# Fitting a nanobody to a bacterial lysozyme

The target's very first residue, a methionine, lies beside its last helix, bringing both ends of the chain into one binding site. The target is a lysozyme from Pseudomonadota, and the binder is a nanobody. All structures and binding outcomes here are computed, and none has been measured.

Target sequence: MNIPIETIRQALGLLPAKMAGCRAMTMIIAIGLQESGFLARRQYGNGPARGFWQFERDGGVKGVMEHPATTSYAAAICLQRGVPFQRSKVWAALETDDVLAVVFARLLLWSDPKPLPALTEQSAAWSLYARTWRPGKPHPEKWPECHANALSALA

Starting nanobody: QVQLQESGGGLVQAGGSLRLSCAASGYIVSKRFTGWYRQAPGKEREFVAAITSRGITVYADSVKGRFTISRDNAKNTVYLQMNSLKPEDTAVYYCAAKNRRSLRWSYWGQGTQVTVSS

Folding the sequences together gives this model.
């Protein structure tokens, strides 16, 4: 089992060049490791999160679809992916369409007004993740390893 | 066939220093992701530090500024220099390695005990 680097690159290729690059790749890999370990796309039972980046219908999905900075990008990419631009349909699609899931992860980060942290700014990267994903049970002790793995994958 | 062997653990007074070594055989440390973990009694194993194949270093918040990871490619060895040691640093320290894109740490050493007395 490997970090899905090629899928992440493919997804970032659907967005403007300013949204791609090593800083974006680092954040997306680190968050995927933090949220799912890239092991499962669905929470056990009736859990609300979907995909490797653990999007919830009324949380991150709603946020990306409604935010002024992200709504038009999200709509255009959903159209390209054959997904109706409806919250429940998008949420369901994120379980199995990893390309769309990466696009939504990148757009969620884009909705934050601060630039992406430099590769060595581990604490700033954690802060950006925490304020955009707003995890109910944050596990900051996991982040240094997740961030180091992301940096290793890109080397 | 891959073996990681830790050394350099021991008993030290608070404020003191130790240098841990992780000698590798069966793989090349400069081409892999190598890290240090520790496990205190009754606690889960936790990440301490890592060095990437390109030499980028990363540290857990609890050890930043006090611990330094490095490597010597000629000796195929990774080091953990531990300064300003505290009693809460007491643990078994493990060296681990993996391919840089793998999801799992494939190789673990046996561990070396570090005890910091007050």
């Amino acid at each position: 089992m490997n970090i899905p680097i090629e899928t992440i690159r493919q997804a970032l290729g659907l967005l403007p060049a300013k949204m791609a690059g090593c800083r974006a790749m680092t954040m997306i890999i680190a968050i995927g490791l933090q949220e799912s370990g890239f092991l499962a796309r669905r929470q056990y039972g009736n859990g609300p999160a979907r995909g490797f980046w653990q999007f919830e219908r009324d949380g991150g999905v709603k946020g990306v679809m409604e935010h002024p900075a992200t709504t038009s990008y999200a709509a255009a990419i959903c159209l390209q992916r054959g997904v109706p631009f409806q919250r429940s349909k998008v949420w369901a699609a994120l379980e199995t369409d990893d390309v769309l899931a990466v696009v939504f992860a990148r757009l969620l980060l884009w909705s934050d007004p601060k630039p992406l942290p430099a590769l060595t700014e581990q604490s700033a990267a954690w802060s950006l993740y925490a304020r955009t994903w707003r995890p109910g049970k944050p596990h900051p002790e996991k982040w240094p390893e997740c961030h180091a793995n992301a940096l290793s994958a890109l080397a | 066939q891959v073996q990681l062997q830790e050394s350099g653990g021991g008993l030290v007074q608070a404020g003191g220093s130790l240098r841990l070594s992780c000698a590798a055989s069966g793989y090349i440390v400069s081409k892999r992701f190598t890290g240090w973990y520790r496990q205190a009694p009754g606690k889960e194993r936790e990440f301490v530090a890592a060095i990437t194949s390109r030499g980028i270093t990363v540290y857990a918040d609890s050890v930043k500024g006090r611990f330094t990871i490095s490597r010597d490619n000629a000796k195929n060895t990774v080091y953990l220099q531990m300064n300003s040691l505290k009693p809460e640093d007491t643990a078994v320290y493990y060296c681990a390695a993996k391919n840089r894109r793998s999801l799992r740490w494939s190789y673990w050493g046996q561990g070396t005990q570090v005890t910091v007395s007050s």

Numbering is sequential along each chain. Initially, binder F33 in CDR1 rests on the target's last helix, flanked by CDR2 and by framework residues Y37 and F47. CDR3 reaches from that helix to target M1, N2 and I3. Each variant is compared with the parent sequence, the best design up to that point.

## 1. Position 33

Q: Is predicted binding better after swapping F to H at position 33, or not?

A: It is not. It is far worse. Binder F33 lies against target A148, N149 and S152, whereas the variant cannot be placed confidently. Histidine's more polar ring may weaken that packing without making a useful hydrogen bond.

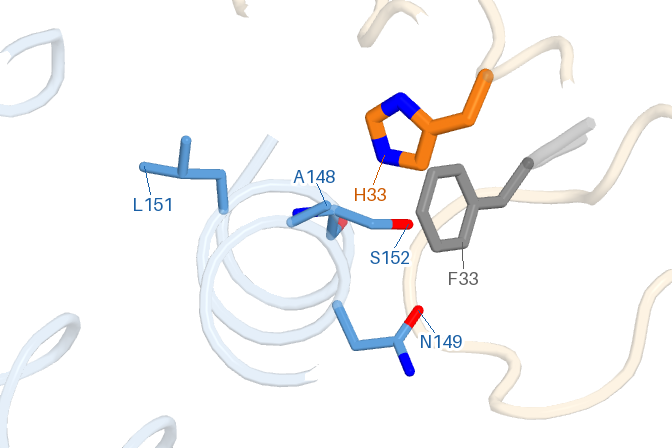
F to H at position 33, with the old side chain gray, the new one orange, and target A148, N149, L151 and S152 blue. Each close-up shows one of several predicted models, with close polar atoms joined by dashes; only those that persist from model to model count as bonds in the text.

## 2. Positions 54 and 103

Q: Claim: with R to L at position 54 and L to F at position 103, predicted binding about equals that of the parent sequence. True or false?

A: False; it is predicted to be far worse. Binder R54 meets target A155, while binder L103 nestles against target M1, N2, I3 and F38. No reliable complex emerges for the variant. Phenylalanine may be too bulky, but either swap could be responsible.

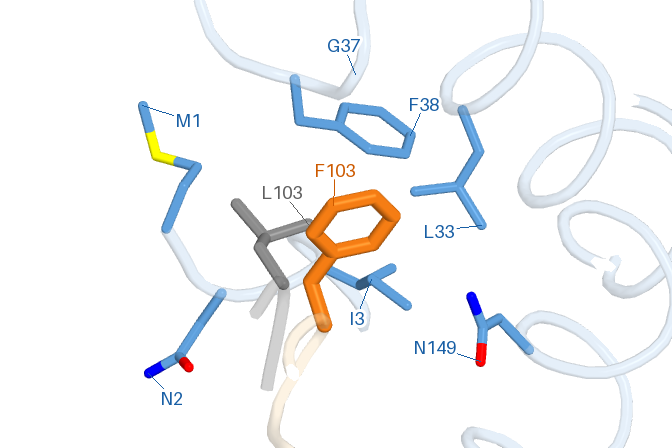
L to F at position 103, near target M1, N2, I3 and F38.

## 3. Position 103

Q: Is modelled binding worse or better with L to N at position 103?

A: Far worse, and the binding arrangement becomes uncertain. Leucine's hydrogen bond to target M1 uses the backbone, which asparagine also offers. The likelier problem is a polar amide among the greasy side chains of target M1, I3 and F38.

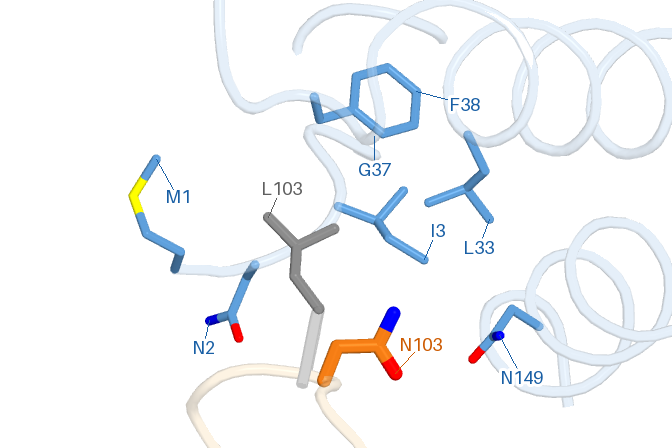
L to N at position 103, overlaid on the parent's pose beside target M1, I3 and F38.

## 4. Position 33

Q: Can you tell whether predicted binding gets worse or better with F to Y at position 33?

A: Worse, most likely. Tyrosine only adds a hydroxyl to the ring that lay on target A148, N149 and S152, yet the variant finds no convincing fit. There may be too little room against the helix.

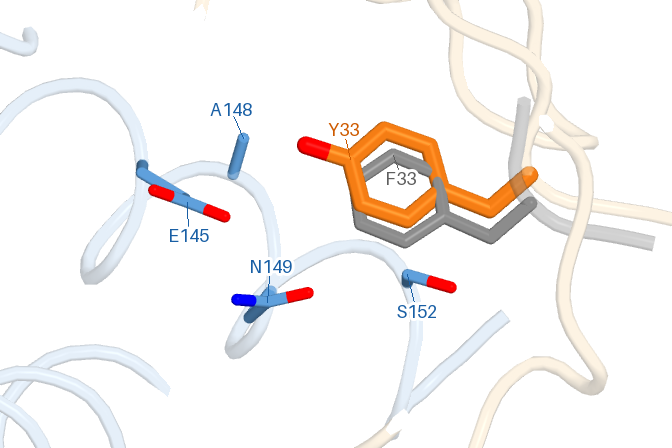
F to Y at position 33, facing target E145, A148, N149 and S152.

## 5. Position 104

Q: Would R to E at position 104 be expected to mature affinity?

A: No, it erodes predicted affinity. Binder R104 has no lasting contact with the target, and the variant's placement is unsure, so contacts do not explain the cost of reversing this charge.

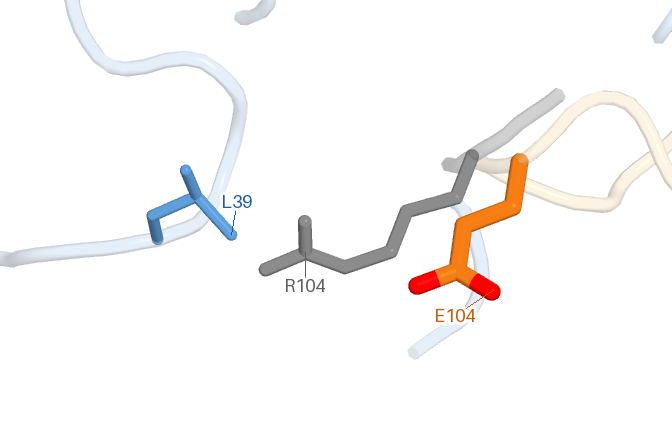
R to E at position 104, with target L39.

## 6. Positions 101 and 104

Q: Is computed binding better after R to Y at position 101 and R to L at position 104, or not?

A: No, it is worse, with no dependable docking. Binder R101 pairs backbones with target I3, lies on I5 and A153, and hydrogen-bonds to the A153 backbone. Tyrosine removes a like charge near target R9 but may sacrifice that last bond. Its effect cannot be separated from the swap at 104.

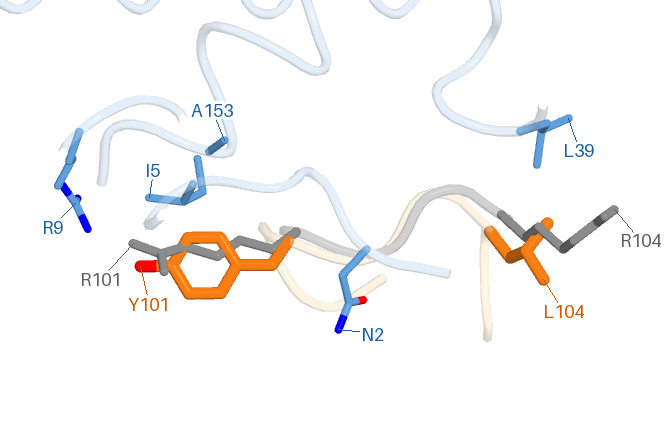
R to Y at position 101 and R to L at position 104, with target I5, R9, L39 and A153.

## 7. Position 103

Q: Claim: L to I at position 103 leaves predicted binding about the same. True or false?

A: False; the variant is predicted to bind better. Isoleucine keeps the backbone bond to target M1 and the packing on M1, N2 and I3, though the F38 contact drops out in this model. The contacts alone do not explain the gain, but branching nearer the backbone may steady the loop. This variant becomes the parent sequence.

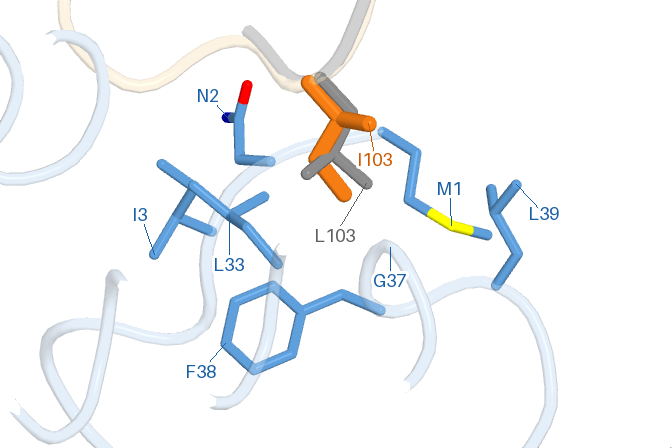
L to I at position 103, among target M1, N2, I3, L33 and F38.

## 8. Positions 33 and 58

Q: Is predicted binding worse or better with F to H at position 33 and V to L at position 58?

A: Much worse, leaving no trustworthy complex. Both original residues touch target A148, and the valine also meets target P144. Histidine was already costly alone, so this pair says little about leucine.

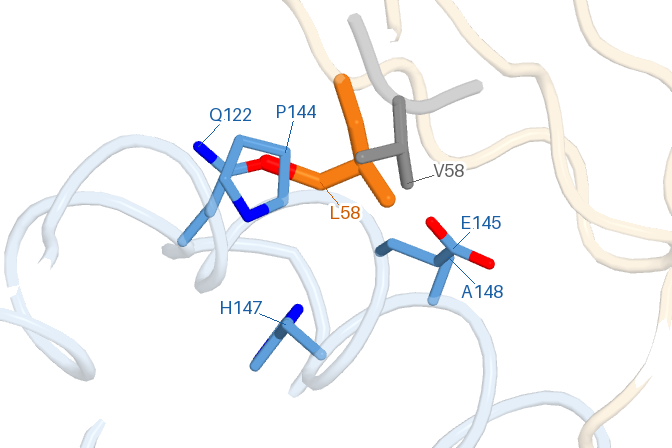
V to L at position 58, near target Q122, P144 and A148.

## 9. Position 58

Q: Can you say whether modelled binding gets worse or better with only V to L at position 58?

A: Far worse, most likely. Valine fits against target P144 and A148, while the leucine variant has no settled placement. The longer side chain probably holds the nanobody off the helix.

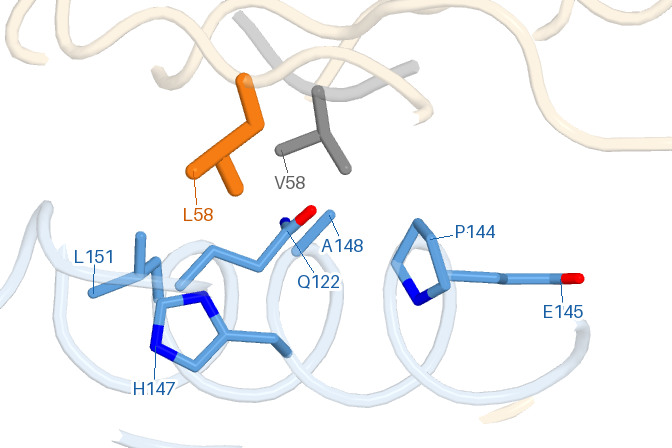
V to L at position 58, beside target P144, H147, A148 and L151.

## 10. Positions 33 and 59

Q: Would F to Y at position 33 with Y to K at position 59 count as affinity-maturing in the predictions?

A: No, predicted affinity erodes sharply, and the docking is uncertain. Binder Y59 only grazes target Q122 and P144 in this parent. Tyrosine at 33 cost less on its own, suggesting that lysine adds harm, although that comparison used an earlier parent.

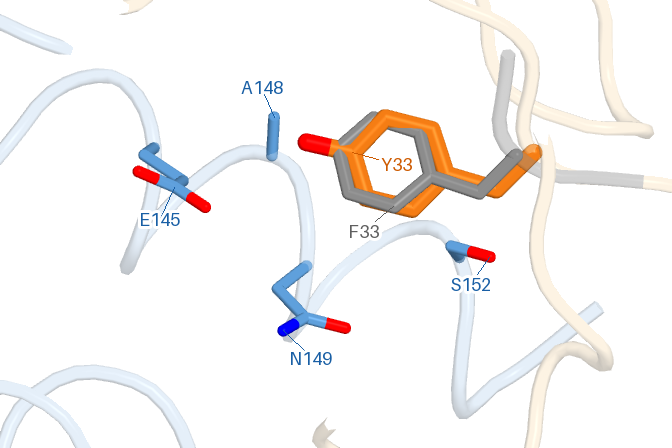
F to Y at position 33, alongside target E145, A148, N149 and S152.

## 11. Position 53

Q: Is predicted binding better after S to D at position 53, or not?

A: No, it is worse. Binder S53 just brushes target A155, and the variant has no clear bound position. Because A155 ends the target chain, its carboxylate might repel aspartate.

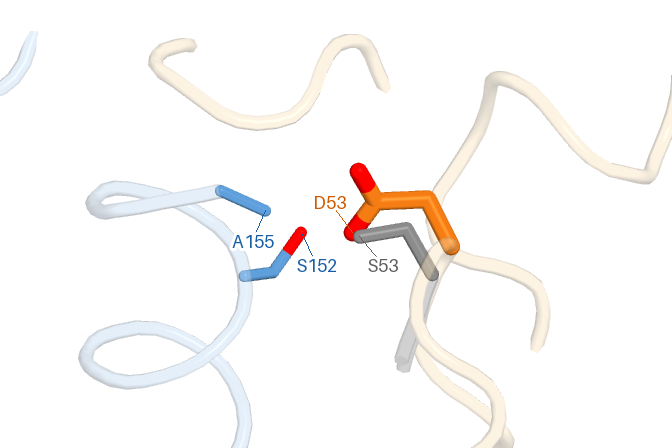
S to D at position 53, near target S152 and A155.

## 12. Positions 33 and 56

Q: Claim: a variant with F to G at position 33 and I to T at position 56 matches the parent sequence in computed binding. True or false?

A: False; computed binding is far worse, with no credible fit. Glycine removes the side chain resting on the target helix, while threonine replaces an isoleucine that skims target T120 and L151. Lost packing is plausible, but neither swap is isolated.

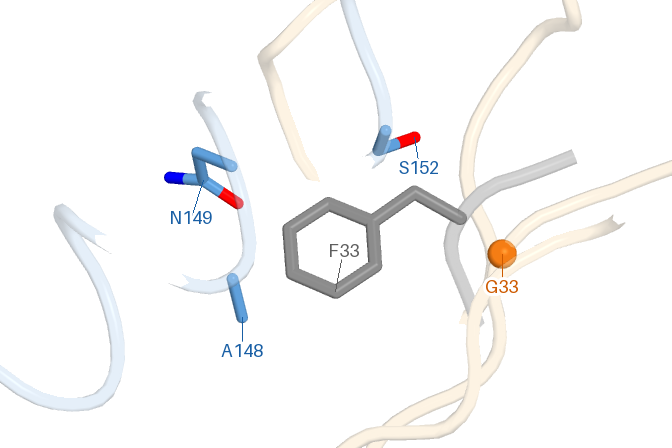
F to G at position 33, opposite target A148, N149 and S152.

## 13. Position 33

Q: Is predicted binding worse or better with F to T at position 33?

A: Far better. Threonine trades the ring's broad contact for packing and a hydrogen bond at target S152. Binder F47 now reaches target A148, and binder I56 reaches target L119. Binder R54 switches from packing on target A155 to bonding with its backbone. Meanwhile, binder K98 and R100 lose hydrogen bonds to target N149 and A155, respectively.

A short side chain with a well-placed hydroxyl may let the surfaces settle together, something histidine, tyrosine and glycine cannot offer. The swap joins I103 in the parent sequence.

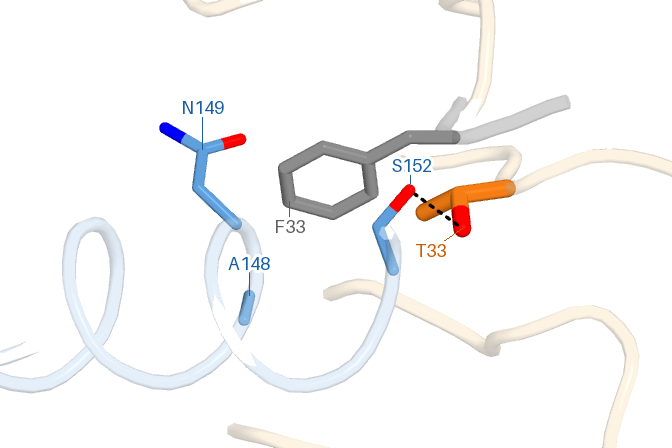
F to T at position 33, facing target A148, N149 and S152.

## 14. Positions 54 and 102

Q: Can you tell whether modelled binding gets worse or better with R to N at position 54 and S to A at position 102?

A: Better, most likely. Binder N54 rests against target A155 instead of bonding to its backbone, and binder R100 regains its own bond there. Binder T52 gains contact with target S152. Alanine, like serine, only brushes the target's first residues. Neither swap can be credited alone, and both are carried forward.

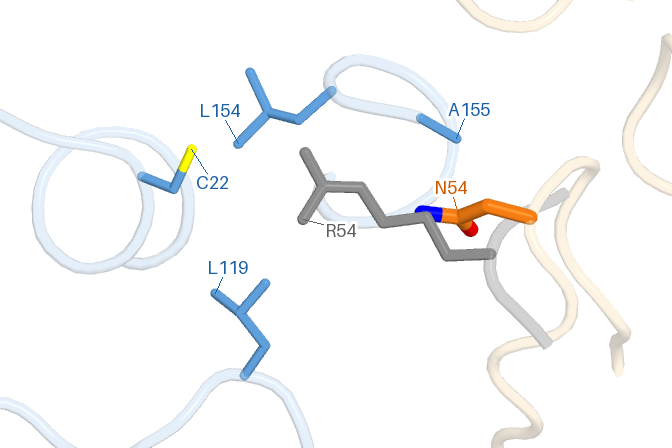
R to N at position 54, with target C22, L119, L154 and A155.

## 15. Position 102

Q: Would A to Y at position 102 be expected to mature affinity?

A: No, it lowers predicted affinity. Tyrosine makes fuller contact with target N2, but binder R101 loses its backbone bond to target I3 and its salt bridge with target E6. Binder K98 also leaves target N149. The large ring seems to displace CDR3.

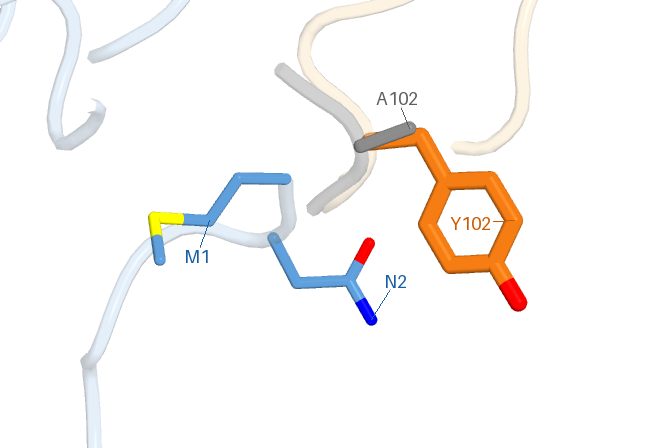
A to Y at position 102, beside target M1 and N2.

## 16. Position 59

Q: Is computed binding better after Y to F at position 59, or not?

A: Not better; it is about unchanged. Both residues hydrogen-bond to target Q122 through their backbone, so the hydroxyl appears dispensable. The parent sequence keeps tyrosine.

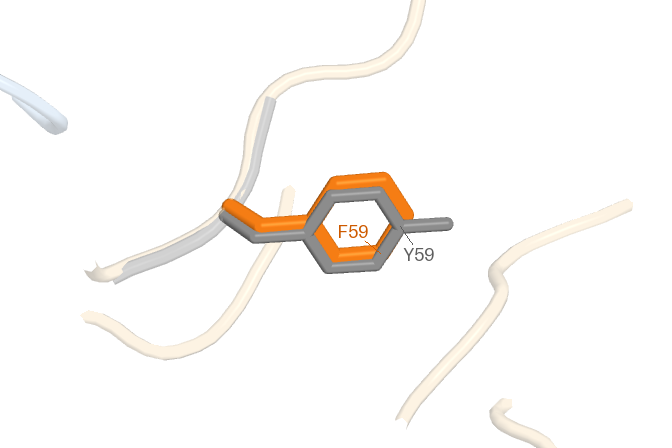
Y to F at position 59, with no target residue close enough to be drawn.

## 17. Position 103

Q: Claim: with I to Y at position 103, variant and parent are predicted to bind about equally. True or false?

A: False; the variant is predicted to bind far worse. Isoleucine here touches target M1, N2, I3, L33 and F38. Tyrosine touches only M1 and loses the backbone bond to it. Binder R101 loses its bond to target I3, and binder T52 and K98 lose packing on the helix. The ring probably overfills this hollow and dislodges the loop.

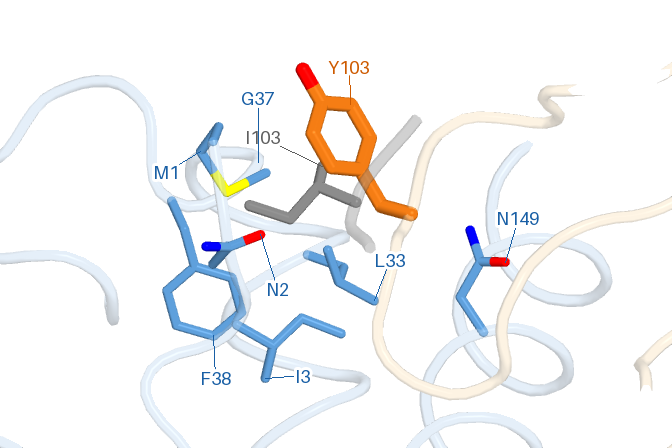
I to Y at position 103, among target M1, N2, I3, L33 and F38.

## What this target wants

The best design is variant 14, predicted to bind far better than the start, with a confidently modelled interface. It carries F to T at position 33, R to N at position 54, S to A at position 102 and L to I at position 103.

Final sequence: QVQLQESGGGLVQAGGSLRLSCAASGYIVSKRTTGWYRQAPGKEREFVAAITSNGITVYADSVKGRFTISRDNAKNTVYLQMNSLKPEDTAVYYCAAKNRRAIRWSYWGQGTQVTVSS

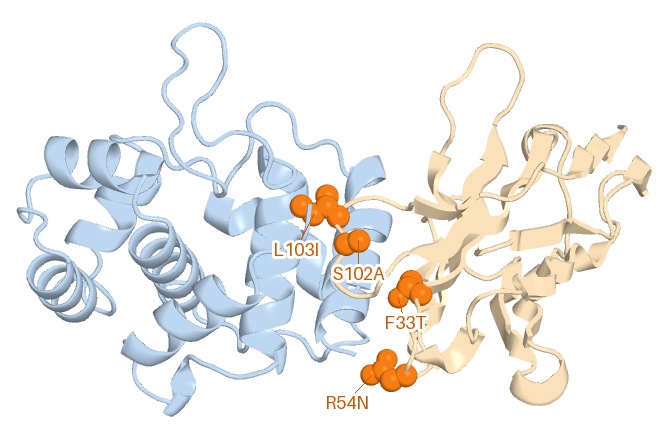
The final complex, with the target pale blue, the binder pale orange and side chains that differ from the start as orange spheres.

Along the target's last helix, the predictions favor compact binder side chains: threonine at 33 to hydrogen-bond with target S152, and valine at 58 against target P144 and A148. Around them, binder Y37 bonds to target E145, while binder F47, T52 and N54 supply packing. At binder position 59, tyrosine and phenylalanine serve about equally.

At the target's N terminus, the predictions favor a CDR3 whose R101 and I103 pair backbones with target I3 and M1. That calls for a small residue at 102 and a branched aliphatic one at 103, preferably isoleucine. Binder K98 and R100 tie the same loop to the helix.

The predictions argue against rings at binder positions 33, 102 and 103, leucine at 58, asparagine at 103, and acidic side chains at 53 or 104.